The surface this nanobody covers is mostly helical, a mix of aromatic and aliphatic side chains with many acidic ones, plus a few loop residues. It belongs to a bacterial NTP pyrophosphohydrolase MazG-like domain-containing protein.

Target sequence: MVLELKKSPTLQDFQSYVRQMKQERGFNTTDKFYECCLFAEEAGEVISAVRKNAKGGSVGSGSAVSNVAEELADVFIYVCSLANMHGIDLEQAFRDKEEKNKLRTWKRL

Starting nanobody: EVQLVESGGGLVQPGGSLRLSCAASGRTSSIAVMAWFRQAPGQEREFVAGIARSGSFTLYADSVRGRFTNSRDNSKNTLYLQMNSLRAEDTAVYYCAALIKDKDGGGGGPDYEEYWGQGTLVTVSS

Folding the sequences together gives this model.
């Protein structure tokens, strides 16, 4: 099957795409704790890219903005991958969590 | 290419301590994650501890948390595993692993490479 992401994908479509992508690239056997370490490293790379973008205004580099986008995409891939490894439907998890949050009273400072 | 050389294994009594070292050479600036795995006879290789490039994040398997400490000296490109309160079930060949992430590779790209050391034997026996 040719790996293709729909034009208007759902979260389930992203999760399925990531699952198939990792199988085709041979990454489907990665240890889940090792995957957690990779996720954490990627979050740090987002922070690094954001810091470079703030500093890079004097050099006028458009690549600093694209680096933030690329690092966010990598983080999202790991979110999907970790969800797949644990049998989690991300849309349902989000809906369930937000319903609980709506019932709470939030103190604003 | 990255080369990993483990050392510090040996025979120790239950309750004892050992410190493992993993010296990295080659393209060490590209290493994103370093980790320890172990494999006991007849068992699958299992994750023990992992550490991010910056040293700011460390993850441990539940079986070793509180007893093992993972640390990384970037100036020496060396990963350490301090193992305390050793138990018979800790007996295994301990492997150092490194994951190279190129900026073009992303989370699953072809430039994403995994390297392993040859292992060092730890035996915990009364």
């Amino acid at each position: 099957m040719v790996l293709e992401l729909k034009k208007s994908p759902t979260l389930q479509d992203f999760q399925s795409y990531v699952r198939q992508m990792k199988q085709e690239r041979g990454f489907n056997t990665t240890d889940k704790f090792y995957e957690c370490c990779l996720f954490a490293e990627e979050a740090g790379e987002v922070i690094s890219a954001v810091r470079k973008n703030a500093k890079g205004g004097s050099v006028g580099s458009g690549s600093a903005v694209s680096n933030v986008a690329e690092e966010l995409a990598d983080v999202f891939i790991y979110v999907c991958s970790l969800a797949n490894m644990h049998g989690i439907d991300l849309e349902q998890a989000f809906r369930d969590k937000e319903e609980k949050n709506k019932l709470r009273t939030w103190k604003r400072l | 290419e990255v080369q990993l050389v483990e050392s510090g294994g040996g025979l120790v009594q239950p309750g004892g301590s050992l410190r493992l070292s993993c010296a990295a050479s080659g393209r060490t600036s590209s290493i994103a994650v370093m980790a320890w795995f172990r494999q006991a006879p007849g068992q699958e290789r299992e994750f023990v501890a992992g550490i991010a490039r910056s040293g700011s994040f460390t993850l441990y398997a539940d079986s070793v948390r509180g007893r093992f400490t993972n640390s990384r000296d970037n100036s020496k490109n060396t990963l350490y595993l301090q193992m305390n309160s050793l138990r018979a079930e800790d007996t295994a060949v301990y492997y150092c692993a490194a994951l190279i992430k190129d900026k073009d590779g992303g989370g699953g790209g072809p430039d994403y490479e995994e390297y392993w050391g040859q292992g060092t034997l730890v035996t915990v026996s009364s």

The structures and binding effects described here may be plausible, but all are computed predictions and none is measured. Residues are numbered sequentially along each chain, without an antibody numbering scheme. Each candidate is built from, and compared with, the current lead, which at first is the starting nanobody, a design with no reliably modelled pose.

The first candidate, G109P in CDR3, ranks level with the start. Proline restricts a flexible loop, but the binder still finds no definite placement.

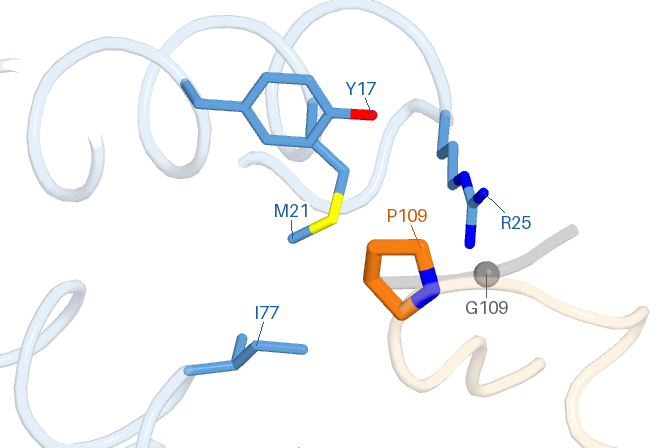
G109P near target Met21 and Ile77, with the old binder laid onto the new pose (old side chain gray, new orange, target residues blue). In every panel, a dashed line is a polar contact in that particular model; only those that persist from model to model count as bonds in the text.

A98L, at the base of CDR3, leaves the ranking about the same. The larger hydrophobic side chain brings no dependable pose, so there are no contacts to interpret.

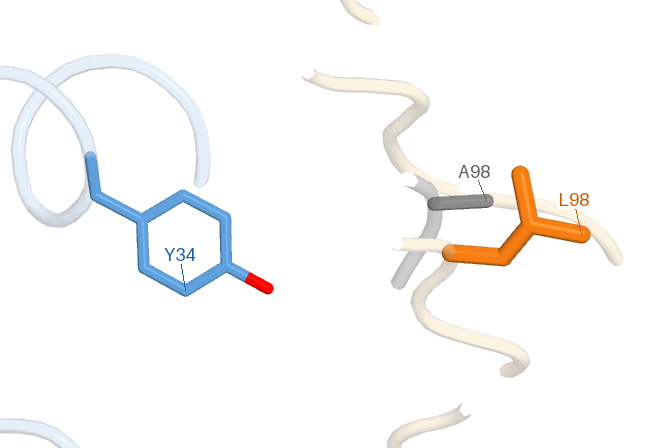
A98L beside target Tyr34.

Combining A32G and A35F in CDR1 with G109N and Y112H in CDR3 also makes little difference. The binder's position remains uncertain.

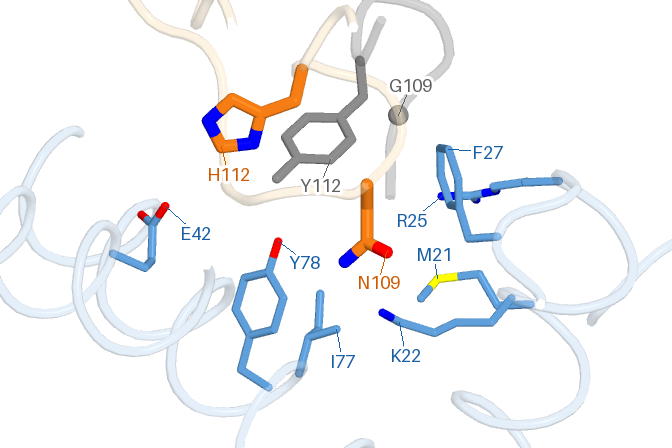
G109N and Y112H near target Arg25, Phe27 and Tyr78.

With R53N in CDR2 and K101G, G108D and G109P in CDR3, the candidate ranks worse. Trading positive charges for a negative one may be unhelpful against an acidic surface, but without a trustworthy pose that is a guess.

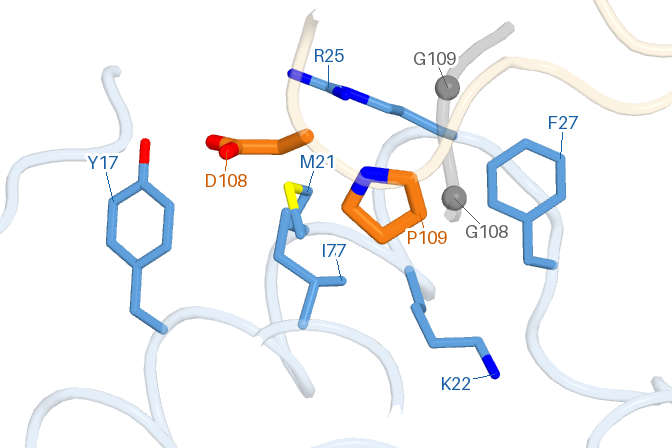
G109P and G108D near target Met21 and Arg25, with the old binder laid onto the new pose.

L99T, in CDR3, ranks far better and becomes the current lead. A well-defined pose appears, in which binder Thr99 hydrogen-bonds to target Tyr34 through both backbone and side chain and packs against Tyr34 and Leu38. Threonine offers a hydroxyl and a methyl in little space, which probably suits a partly polar tyrosine better than the bulkier, wholly nonpolar leucine does.

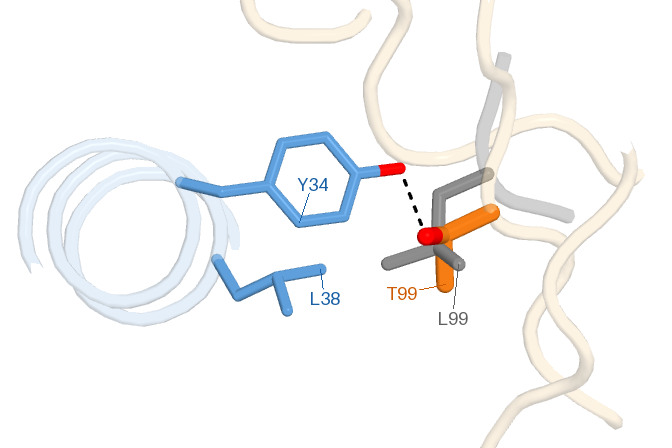
L99T beside target Tyr34 and Leu38.

The CDR1 substitution A32H ranks worse. Binder Ala32 rests against target Glu41; histidine keeps that contact, adds a hydrogen bond to it and reaches Glu45, while binder Val33 also gains packing on Glu41. These gains do not explain the result, a reminder that extra contacts need not improve a design.

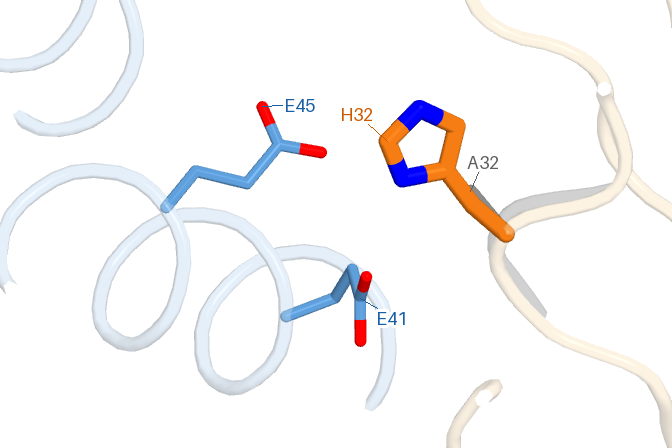
A32H beside target Glu41 and Glu45.

G50W and L59F in CDR2, with A98Y and Y112T in CDR3, rank far worse, and the pose becomes unreliable. In the current lead, binder Gly50 and Ala98 just graze target Cys37 and Tyr34 respectively, so large rings may not fit. Also at stake are binder Leu59's packing on target Phe33 and Cys37, and binder Tyr112's on Phe27 and Tyr78.

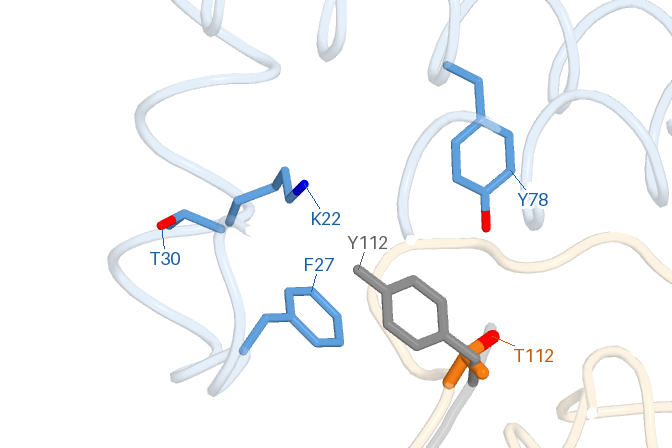
Y112T near target Phe27 and Tyr78.

The next candidate carries V33T, L59F, G105A and D111N, and it too ranks far worse, with no settled pose. Binder Val33 lies against target Tyr34, Cys37 and Leu38, where a hydroxyl may be unwelcome. The CDR3 positions 105 and 111 have no stable contacts to lose, making 33 and 59 the likelier suspects.

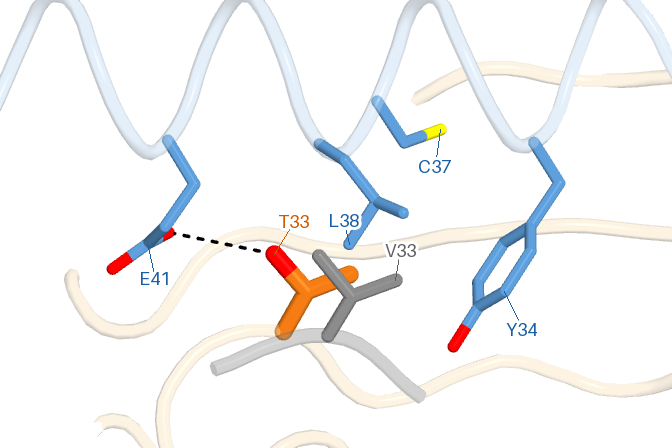
V33T among target Tyr34, Cys37 and Leu38.

A52H, A98F, Y112Q and E114L together rank far worse. Binder Ala52 packs on target Glu41, and Glu114 only brushes Phe27, Thr30 and Tyr34. Rings replacing both alanines could crowd the interface, and Tyr112's aromatic packing goes too, but no clear pose survives to show which matters.

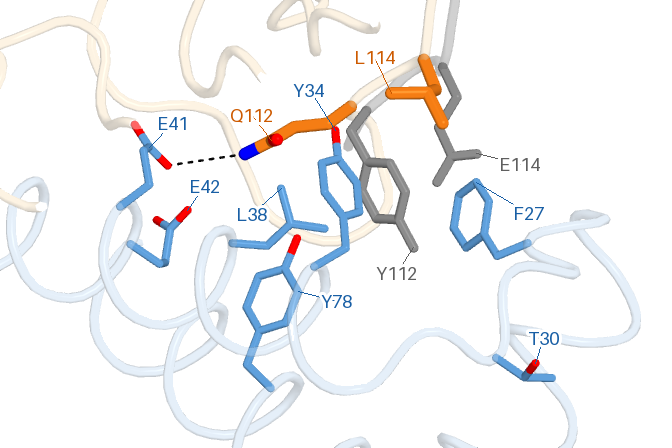
Y112Q and E114L near target Phe27, Tyr34 and Tyr78.

For V33Y, A98M, G105Y and Y112I, the ranking is again far worse and the placement uncertain. Binder positions 33 and 98, both beside target Tyr34, may lack room for longer side chains, though neither substitution is isolated.

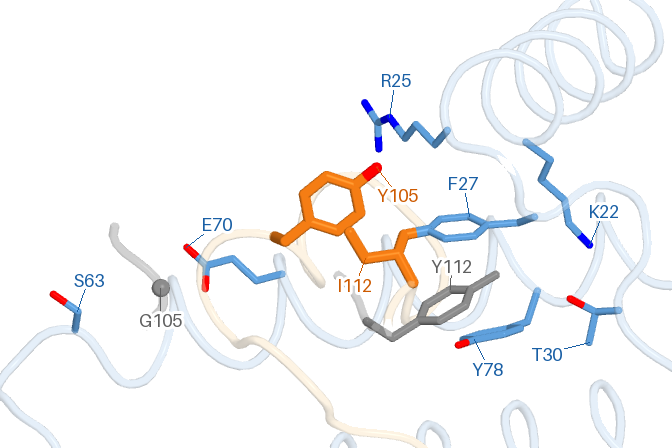
Y112I and G105Y with target Phe27, Glu70 and Tyr78.

P110R alone, in CDR3, ranks about even with the current lead and is not kept. The proline has no lasting contact, while the arginine comes close to the like charge of target Arg25. Binder Gly108 gains a backbone hydrogen bond to target Asp74, perhaps offsetting that repulsion.

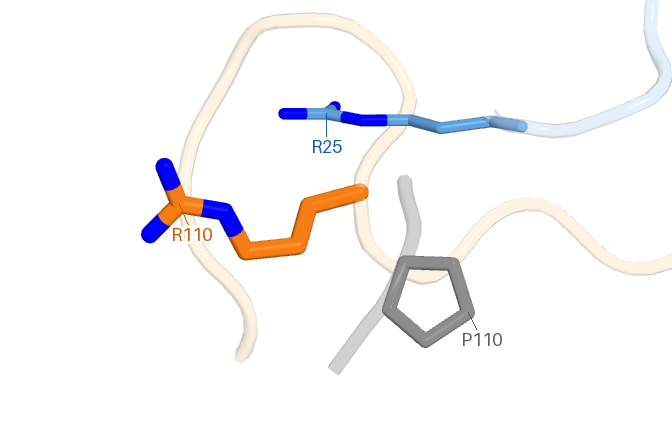
P110R beside target Arg25.

A candidate with R53K, S54N, A97M and Y112K ranks worse, and the binder shifts. Its Lys112 forms salt bridges with target Glu41 and Glu42, and its Met97 packs on Tyr34. However, binder Lys53 keeps neither Arg53's backbone hydrogen bond to Glu41 nor its salt bridges to Glu41 and Glu45, and binder Val33 and Ala35 slip off Tyr34. The new charge pairs apparently do not repay these losses.

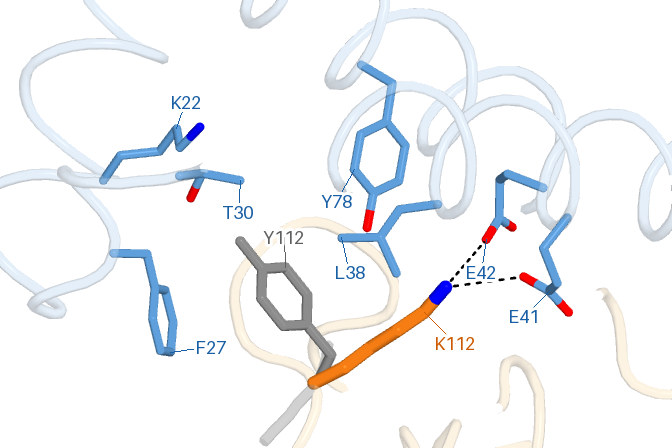
Y112K near target Glu41, Glu42 and Tyr78.

T99V, K101Q, G105H and Y112L, all in CDR3, rank far worse and leave no credible pose. Valine has threonine's shape without the hydroxyl that can bond to target Tyr34. Glutamine cannot make binder Lys101's salt bridges to target Glu42, Glu71 and Asp74, and Tyr112 loses its ring. Any of these could contribute.

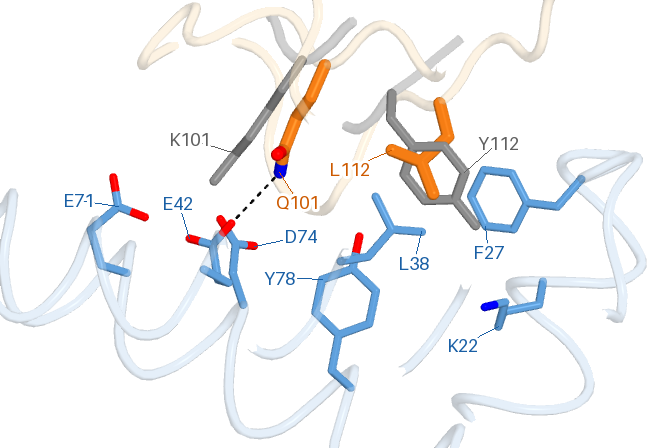
K101Q and Y112L near target Glu42, Asp74 and Tyr78.

The combination R53W, D104S, G109P and P110R ranks better, and all four carry forward in the current lead. Binder Pro109 packs on target Asp74, Ile77 and Tyr78, where glycine had no stable contact. Binder Arg110 now hydrogen-bonds to target Tyr17, lies against Met21 and Arg25, and makes a backbone hydrogen bond to Arg25. Since P110R alone was neutral, the proline may help position it.

Meanwhile, binder Trp53 gives up arginine's salt bridges but retains the backbone bond to target Glu41, and Ser104 stays clear of the target. Binder Lys101 exchanges Glu42 and Glu71 for Glu41, and Thr99 loses packing on Tyr34. The gain belongs to the set as a whole.

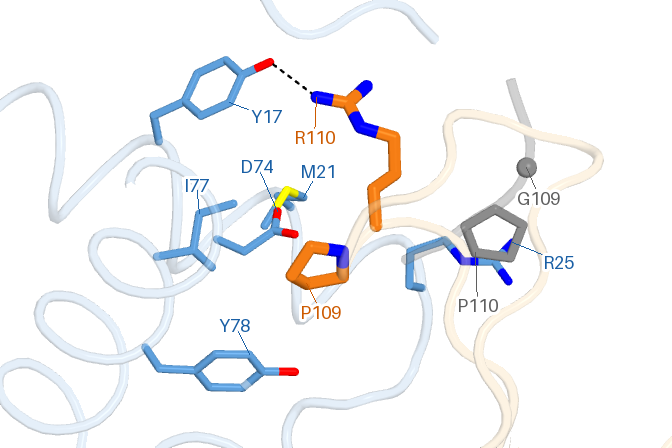
P110R and G109P among target Tyr17, Met21, Arg25 and Ile77, with the old binder laid onto the new pose.

I100V leaves the ranking essentially unchanged and is not adopted. Neither side chain at this CDR3 position holds a target contact, which probably explains the tolerance, although neighboring contacts rearrange a little.

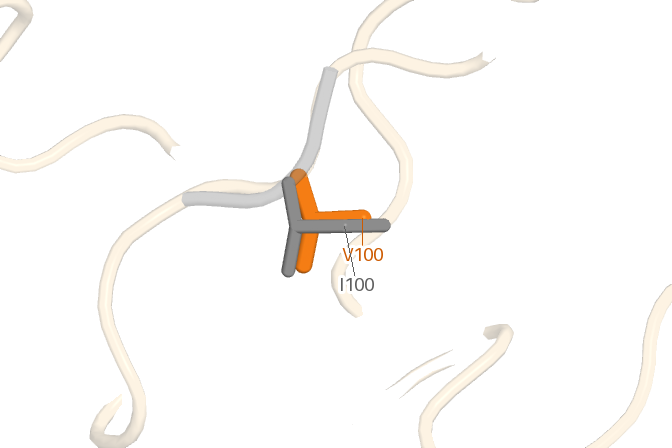
I100V, with no target residue close enough to be drawn.

Restoring glycine with P109G ranks worse. The proline's packing on target Asp74, Ile77 and Tyr78 gives way to glancing contact with Arg25 and Ile77. This single substitution shows that proline matters in the current lead, probably through both its ring and its stiffness, although it made no difference in the unanchored starting design.

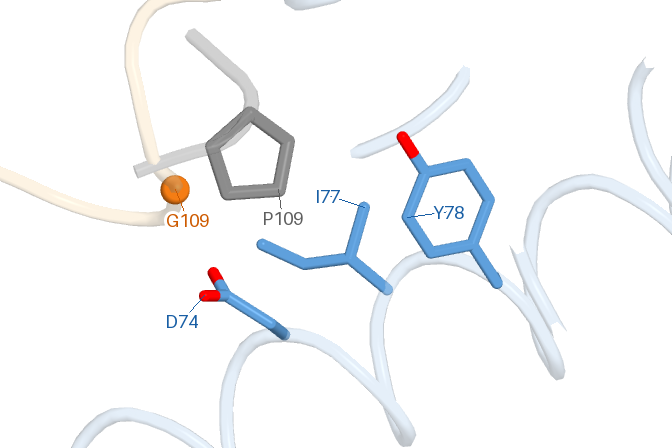
P109G beside target Asp74, Ile77 and Tyr78.

V33I, G107E, D111P and Y112V rank far worse, with a displaced pose. Binder Ile33 keeps valine's contacts and adds target Glu41, while Glu107 and Pro111 hardly meet the target. Binder Val112 packs on Phe27 but lacks Tyr112's hydrogen bond to Glu42 and backbone bond to Arg25. The bonds from binder Ser54 to target Glu41 and from Arg110 to Tyr17 also vanish, suggesting a disturbance across both CDR2 and CDR3.

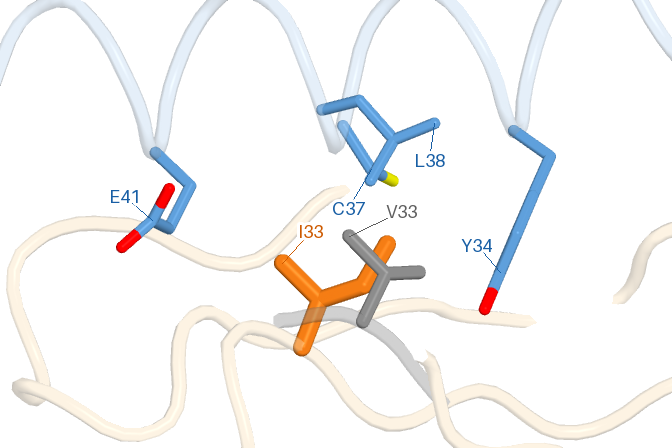
V33I among target Tyr34, Cys37, Leu38 and Glu41.

With G55T in CDR2 and D102N, G106T and E114Q in CDR3, the candidate ranks better and takes over as the current lead. Contacts explain little: binder Thr55 skims target Glu41 and Gly44, Asn102 and Thr106 make no persistent contact, and Gln114 packs on Phe27 as glutamate did. Binder Ala52 gains target Ala40, while Phe57 loses Cys37 and Lys101 loses Glu41. Removing negative charges near an acidic target may help, as may replacing flexible glycines.

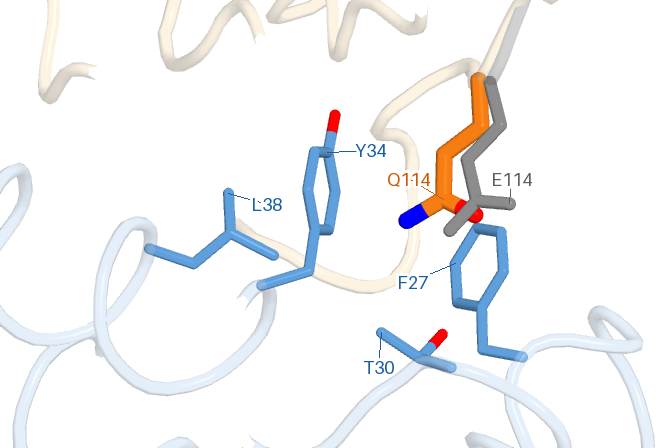
E114Q near target Phe27, Thr30 and Tyr34.

P109N ranks worse. Asparagine only grazes target Asp74, giving up proline's packing there and on Ile77 and Tyr78. Binder Arg110 also loses its bond to target Tyr17, Tyr112 its backbone bond to Arg25, and Gln114 its contact with Phe27. As with glycine, the missing ring seems to cost packing, and here the neighboring loop suffers too.

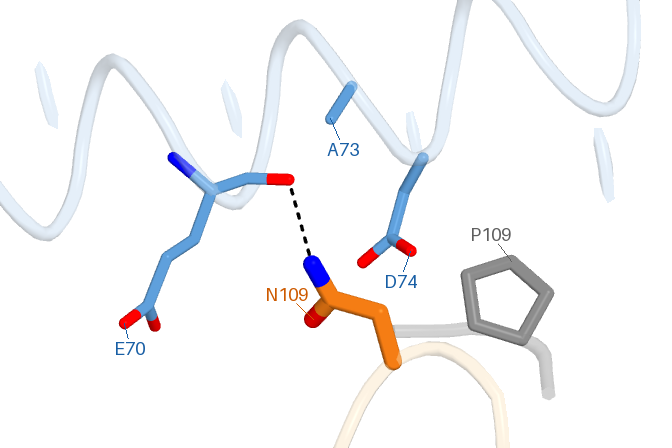
P109N near target Glu70, Ala73 and Asp74, with the old binder laid onto the new pose.

The best design overall carries R53W, G55T, L99T, D102N, D104S, G106T, G109P, P110R and E114Q. It ranks far better than the start and has a confidently predicted interface.

Final nanobody: EVQLVESGGGLVQPGGSLRLSCAASGRTSSIAVMAWFRQAPGQEREFVAGIAWSTSFTLYADSVRGRFTNSRDNSKNTLYLQMNSLRAEDTAVYYCAATIKNKSGTGGPRDYEQYWGQGTLVTVSS

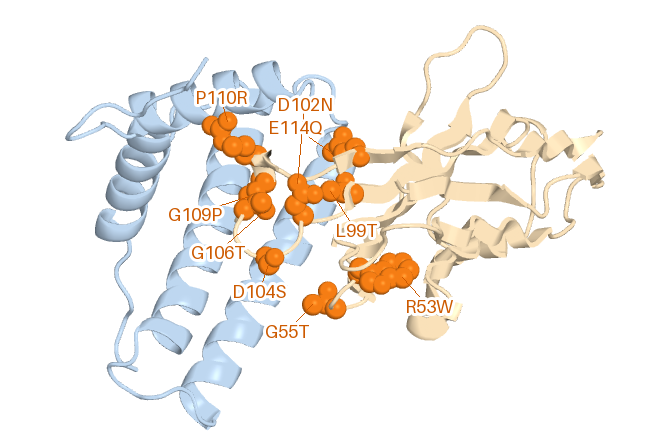
The final complex, with the target pale blue, the binder pale orange and side chains that differ from the start as orange spheres.

For this target, the predictions favor a close fit around its Tyr34, Cys37 and Leu38, with a small hydroxyl-bearing threonine at binder position 99 and a compact hydrophobic valine at 33. Binder Ala35, Leu59 and the framework's Phe37 and Phe47 extend this packing, reaching target Asp31 and Phe33. In CDR2, Ala52 and Phe57 cover target Ala40, while Trp53 and Ser54 hydrogen-bond to Glu41.

In CDR3, they favor proline at 109 against target Asp74, Ile77 and Tyr78. Next to it, binder Arg110 reaches Tyr17, Met21 and Arg25 and pairs with Glu24. Binder Tyr112 bonds to target Arg25 and Glu42, Lys101 pairs with Glu45, and Gln114 rests on Phe27.

The predictions argue against leucine at binder position 99, histidine at 32, and glycine or asparagine at 109 once the loop is seated. Bulky residues at 33, 50, 52 or 98, phenylalanine at 59 and replacement of Tyr112 also look risky, though that evidence comes from combined substitutions.